# Designing a minibinder against a Mesorhizobium peptidase

The target is a peptidase, or possibly one domain of it, from an unclassified Mesorhizobium. Its site is a mostly helical surface, with hydrophobic side chains flanked by charged and polar ones.

Target sequence: MPSAIQKNWEVFLAGVSAHEKVHGATIVDMARRIEAATVGLTVPDDPKCSKIRVEMTKRLSALSQAQRQASRDFDRVELGQGGNLQKLILALVNGG

Starting binder, 65 residues in three helices: MSQEEFLEELRKFIRFIISLIEDEGKSPREVFEEAREEALENSNNDSEGLLFEFFMLFYDIFSLS

Structures and outcomes alike are computed, not measured, with each change judged by how a prediction model scores the interface. Each step mutates the incumbent, the best binder so far.

## 1. S2N/I14V/D60N

Binder Ser2 grazes the target, Ile14 packs against target Ala31, Ile34 and Glu35, and Asp60 pairs with target Arg68. What happens with less bulk at 14 and no charge at 60?

Result: The score is essentially unchanged, and the incumbent stays. Val14 keeps only target Ala31 and the salt bridge disappears, suggesting that the lost contacts are dispensable here.

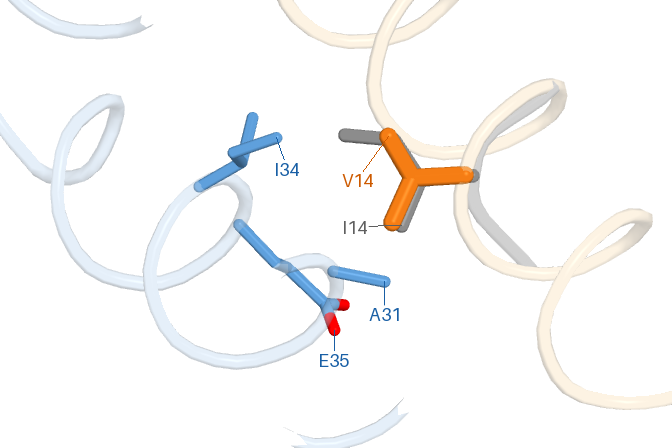
I14V beside target Ala31, Ile34 and Glu35, with the old side chain gray, the new one orange and target residues blue. These views use one predicted model apiece and draw its polar contacts as dashes; the text counts only contacts that most of the models share.

## 2. F6Y/S27T/F58L/I61S

Binder Phe6 touches target Ile52 and Arg53, Phe58 touches Ile34, and Ile61 touches Ile27 and Met30; Ser27 has no lasting contact. How do these swaps fare?

Result: The design is a better predicted binder and becomes the incumbent. Tyr6 adds target Met56, Leu58 fits among target Met30, Ile34 and Leu60, and the new serine hydrogen-bonds to target Ser64 and Gln67. Binder Leu10 also joins the hydrophobic patch. Better packing and polar pairing may both contribute.

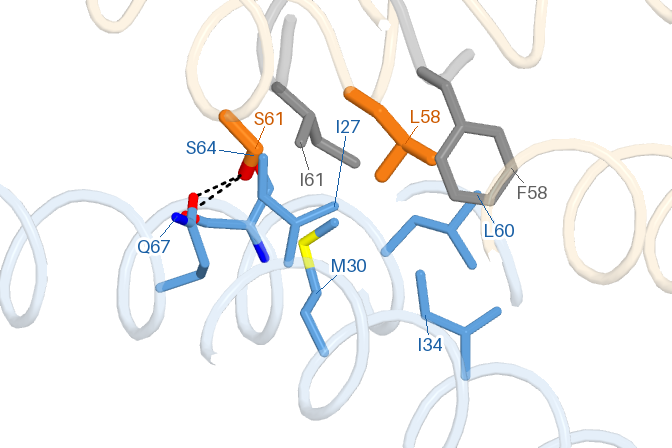
I61S and F58L with target Ile27, Met30, Ile34, Leu60, Ser64 and Gln67.

## 3. M1F/S2L/L50E/L58V

Binder Met1, Ser2 and Leu50 only skim the surface, while Leu58 sits in the hydrophobic patch. What follows from changing all four?

Result: The modelled interface deteriorates sharply. Phe1 gains packing and Glu50 pairs with target Arg53, but binder Glu53 loses that bridge. Val58 hardly reaches target Met30 and is probably too short.

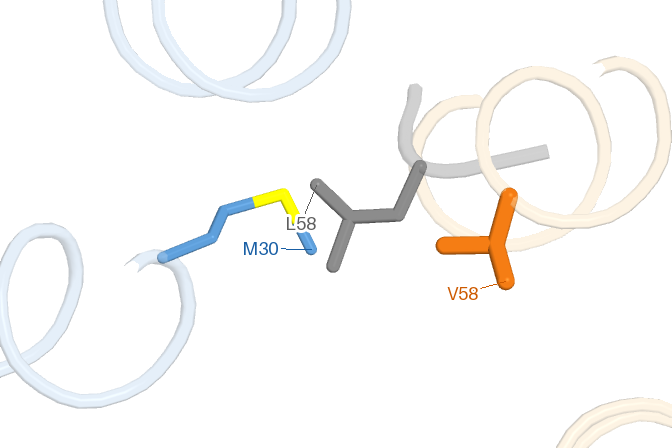
L58V near target Met30, with the old binder overlaid on the new pose.

## 4. L57V/Y59K/L64H

Binder Leu57 rests on target Thr57 and Leu60, and Leu64 on target His23 and Ser71; Tyr59 has no stable partner. What does a less hydrophobic end of the binder do?

Result: This design is superior by the score and takes over as incumbent. Val57 packs against target Leu60 and Ser61, Lys59 stays free, and His64 makes only glancing contact. Binder Leu10 gains target Met56, though the contacts offer no clear explanation.

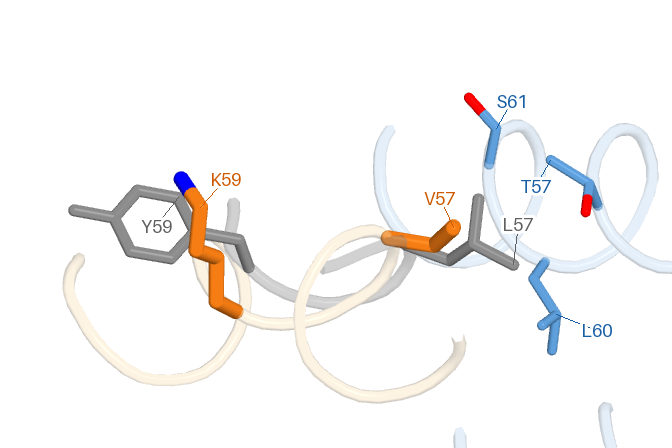
L57V and Y59K with target Thr57, Leu60 and Ser61.

## 5. Q3T/I18R/E22W/D60E

Binder Gln3 hydrogen-bonds to target Asp46 and the Val43 backbone. Ile18 and Glu22 both meet target Arg32, and Asp60 touches target Arg68. How does the interface respond?

Result: It scores below the incumbent. Arg18 gains a salt bridge to target Glu35, but Trp22 forfeits the one to Arg32. Thr3 loses both hydrogen bonds, probably for lack of reach.

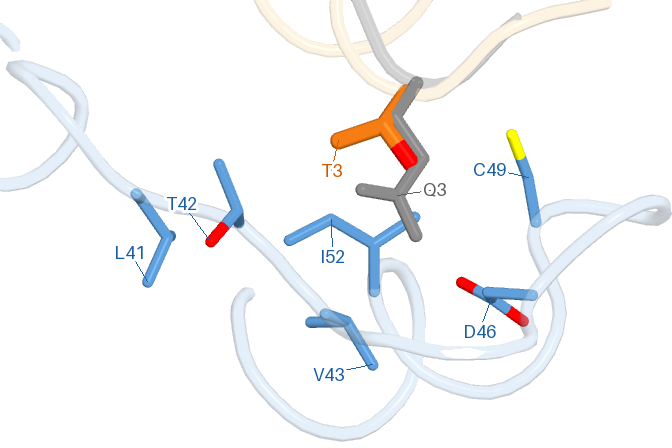
Q3T among target Val43, Asp46, Cys49 and Ile52.

## 6. M1F/E53Y/H64Y

Binder Glu53 pairs with target Arg53, while Met1 and His64 brush the site's edges. What do three aromatics bring?

Result: The trio is predicted to weaken binding. Tyr53 hydrogen-bonds to target Thr57 and Tyr64 to target Glu20, perhaps too little to replace the salt bridge.

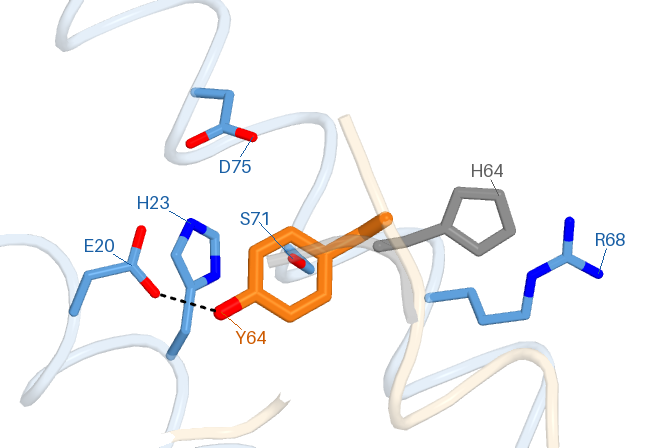
H64Y near target Glu20, His23, Arg68 and Ser71.

## 7. Y6E/I17N/E22D

Binder Tyr6 covers target Ile52, Arg53 and Met56, Ile17 grazes target Ile27, and Glu22 pairs with target Arg32. Does a more polar first helix suit the site?

Result: This is a much poorer predicted binder. Glu6 pairs with target Arg53 but leaves Ile52 and Met56, while Asn17 and Asp22 hold no contact. Lost hydrophobic cover is a likely cause.

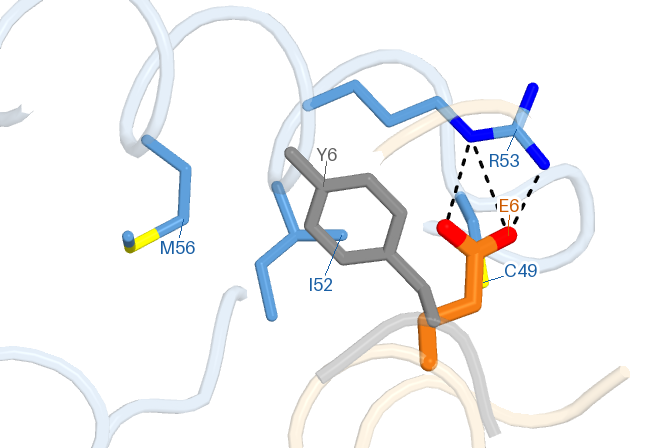
Y6E with target Cys49, Ile52, Arg53 and Met56.

## 8. L7M/E22D/L58G/S61R

Binder Leu7 touches target Thr38, Leu41 and Ile52. Glu22 holds its salt bridge, Leu58 fills the patch, and binder Ser61 bonds to target Ser64 and Gln67. Where does this reshuffle lead?

Result: The design is far inferior by the score. The binder shifts, with Arg61 reaching target Glu20 and Asp75. Gly58 touches nothing, and the vacated patch probably outweighs the new salt bridges.

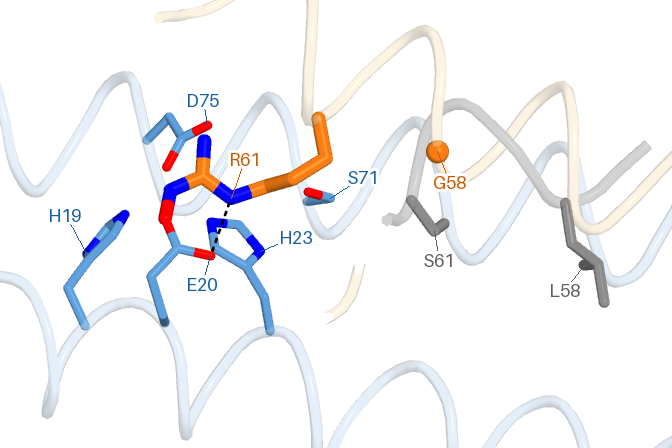
S61R and L58G with target Glu20, His23 and Asp75, the old binder overlaid on the new pose.

## 9. M1I/E48S/L50T/S61P

Binder Glu48 pairs with target Arg53, Met1 and Leu50 skim the surface, and binder Ser61 supplies hydrogen bonds. What is the effect of replacing them?

Result: The design scores well below the incumbent. Ser48 trades the salt bridge for a hydrogen bond. Pro61 packs against target Met30, Ser64 and Gln67 without hydrogen bonding, and may also strain its helix.

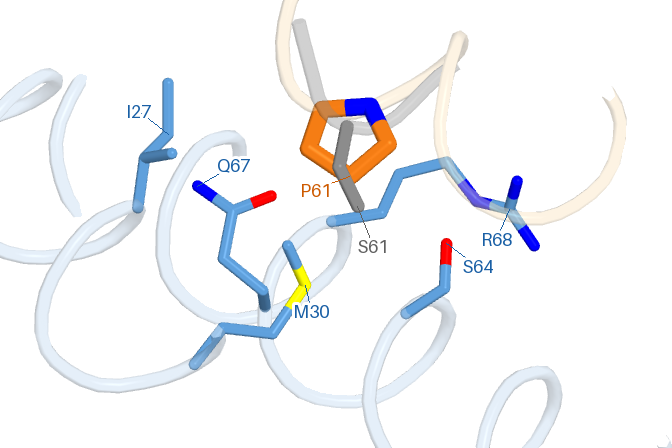
S61P with target Met30, Ser64 and Gln67.

## 10. L10P/R11L/F54W

Binder Leu10 touches target Ile34, Met56 and Leu60, Arg11 hydrogen-bonds to target Thr38, and Phe54 grazes target Leu60. How does this set compare?

Result: It scores about level, so the incumbent remains. Pro10 loses contact, but Trp54 covers the same three target residues, apparently compensating. Leu11 packs against target Glu35, Thr38 and Val39.

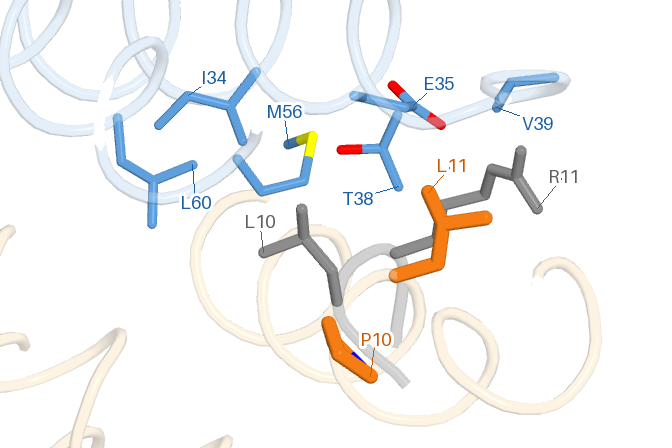
R11L and L10P with target Ile34, Glu35, Thr38, Met56 and Leu60.

## 11. L10M/V57Y/L58G/F62H

Binder Leu10, Val57 and Leu58 surround target Leu60, and Phe62 rests on target Ile27. What if this whole cluster changes?

Result: The modelled interface deteriorates badly. The pose moves, Met10 keeps only target Met56, and the other three lose contact, probably leaving too little hydrophobic anchoring.

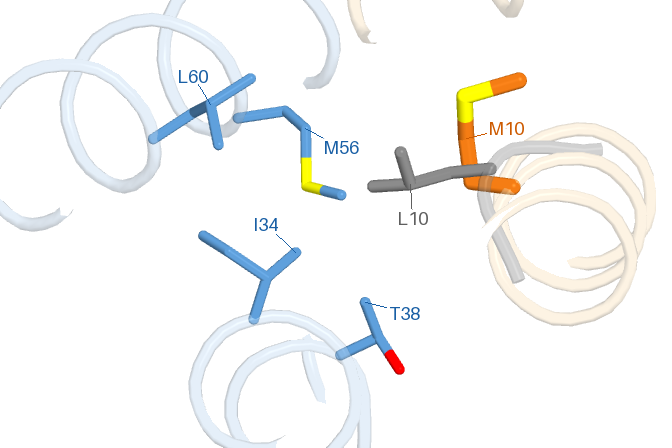
L10M with target Ile34, Thr38, Met56 and Leu60.

## 12. Y6F/F55L/L58F/S61I

Binder Tyr6, Leu58 and Ser61 all meet the target, unlike Phe55. What happens when those three revert and position 55 shrinks?

Result: Predicted binding weakens greatly. Phe6 and Phe58 keep the same partners, but Ile61 cannot make serine's side-chain hydrogen bonds. Binder Leu10 loses target Ile34 and Leu60, possibly crowded out by Phe58.

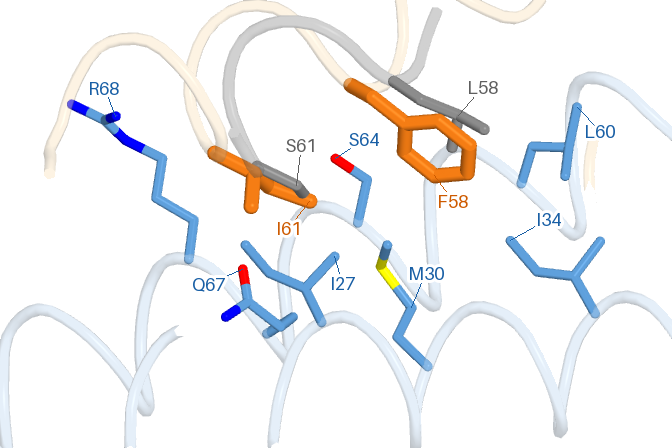
S61I and L58F with target Ile27, Met30, Ile34, Leu60, Ser64 and Gln67.

## 13. Y6W/I17Y/I18W/H64T

Binder Tyr6 covers target Ile52, Arg53 and Met56, and Ile18 touches target Ala31 and Arg32; Ile17 and His64 are marginal. How do larger rings on the first helix fare?

Result: The design falls far below the incumbent in score. Trp6 loses target Ile52, Trp18 loses target Arg32, and Tyr17 finds no partner. The rings seem to fit this surface poorly.

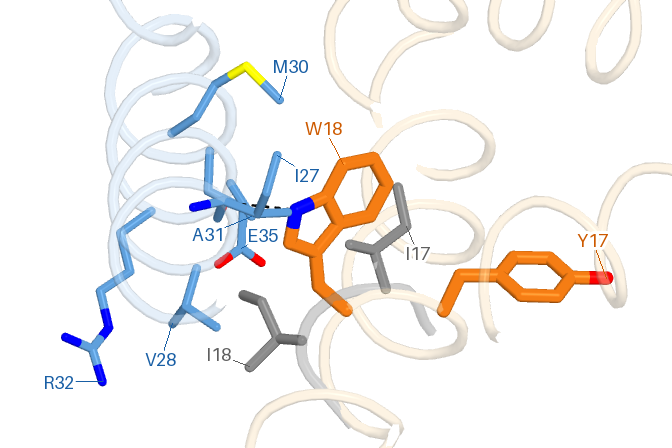
I18W and I17Y near target Ile27, Ala31 and Arg32.

## 14. Y6N/L7V/I21L

Binder Tyr6 and Leu7 flank target Ile52, while Ile21 lies on target Gly24, Ile27 and Val28. What comes of two smaller residues and an isomer?

Result: The outcome is a poorer predicted binder. Asn6 makes only a hydrogen bond to target Arg53, and Val7 gains target Met56 but loses Thr38 and Leu41. Thinner packing is the likely cost.

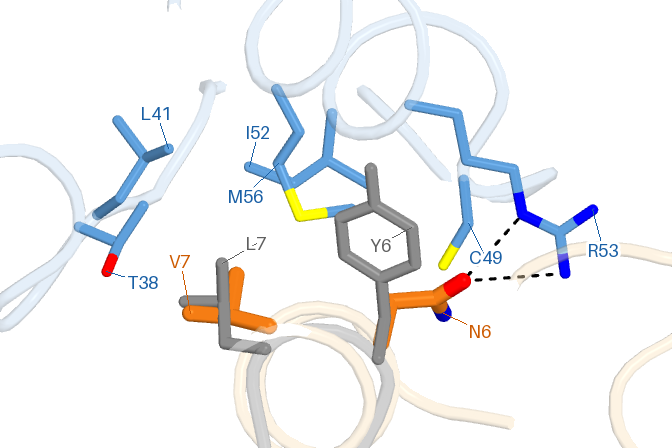
L7V and Y6N with target Thr38, Leu41, Ile52, Arg53 and Met56.

## 15. S2D/I14L/L58R

Binder Ser2 grazes target Cys49, Ile14 touches target Ala31 and Ile34, and Leu58 occupies the patch. How are two new charges and an isomer received?

Result: The design is markedly inferior by the score. The pose shifts, Arg58 turns to target Ile27 and Gln67, and binder Leu10 loses its packing. The hydrophobic patch probably disfavors a charge.

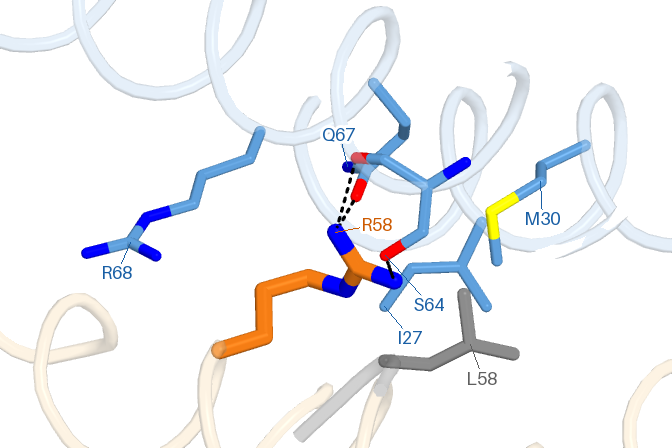
L58R with target Ile27, Met30 and Gln67, the old binder overlaid on the new pose.

## 16. R11M/R15I/I21F/S61T

Binder Arg11 bonds to target Thr38, Arg15 to Glu35, and binder Ser61 to target Ser64 and Gln67; Ile21 lies on target Ile27. What does added hydrophobicity do?

Result: These mutations are predicted to weaken binding substantially. Phe21 keeps its partners, but both arginines' polar links vanish, and Thr61 hydrogen-bonds only to target Ser64. The losses probably add up.

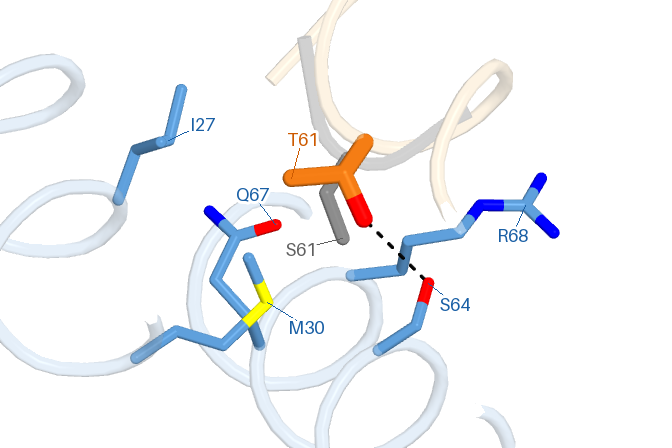
S61T with target Ile27, Met30, Ser64 and Gln67.

## 17. I18E/E22D/S61G/F62Y

Binder Ile18 and Glu22 meet target Arg32, binder Ser61 bonds to target Ser64 and Gln67, and Phe62 touches target Ile27. How does this combination score?

Result: It scores far below the incumbent. Asp22 and Tyr62 keep their contacts, but Glu18 lies near target Glu35 and may be repelled. Gly61 retains just a backbone hydrogen bond, and binder Leu58 loses much of its packing.

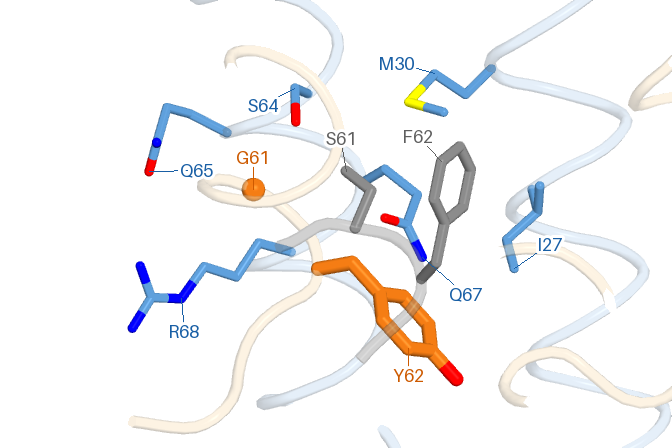
S61G and F62Y with target Ile27, Met30, Ser64 and Gln67.

## 18. Y6E/L7Q/I18L/V57Q

Binder Tyr6 and Leu7 pack around target Ile52, Ile18 on target Ala31, and Val57 on target Leu60. What happens when three of them turn polar?

Result: The modelled interface deteriorates steeply. Glu6 pairs with target Arg53, Gln7 bonds to the target backbone, and Gln57 to target Ser64. Binder Leu10 loses its packing, however, and the polar gains seem not to compensate.

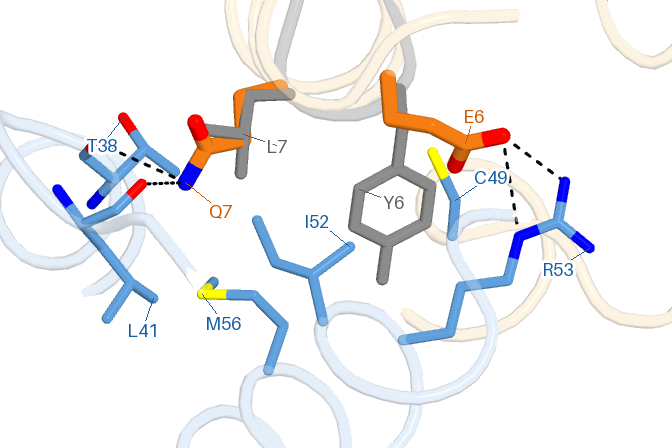
L7Q and Y6E with target Thr38, Leu41, Ile52, Arg53 and Met56.

## What this target wants

The best design carries the mutations of steps 2 and 4, F6Y/S27T/L57V/F58L/Y59K/I61S/L64H. It scores above the start, and its interface is predicted with confidence.

Final sequence: MSQEEYLEELRKFIRFIISLIEDEGKTPREVFEEAREEALENSNNDSEGLLFEFFMVLKDSFSHS

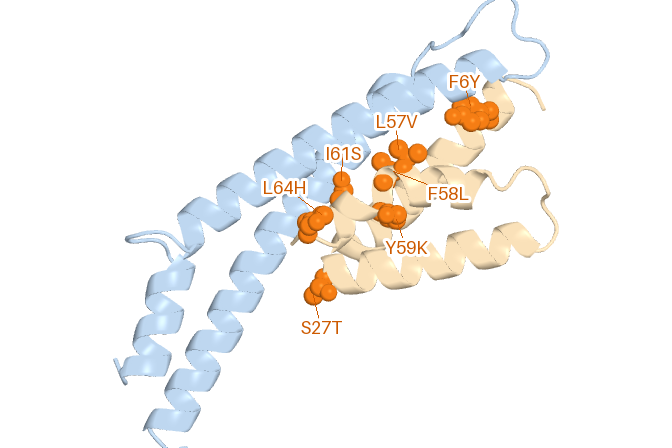
The final complex, with the target pale blue, the binder pale orange and side chains that differ from the start as orange spheres.

Because mutations always come in groups, each position's role is an inference. The predictions favor a hydrophobic center, with binder Leu58 and Leu10 on target Ile34 and Leu60, although Trp54 may stand in for Leu10. Binder Tyr6 and Leu7 cover the region around target Ile52, while Ile18, Ile21 and Phe62 extend the packing toward target Ala31 and Ile27.

Around that center, the predictions favor well-placed polar groups. Binder Ser61 meets target Ser64 and Gln67, and Gln3 meets the loop at target Val43 and Asp46. Binder Arg15 pairs with target Glu35, and the binder's acids with target Arg32 and Arg53.

They disfavor designs that shrink, enlarge or charge binder Leu58, replace binder Ser61 or Tyr6, or put an acid beside target Glu35. New salt bridges do not appear to repay lost hydrophobic packing.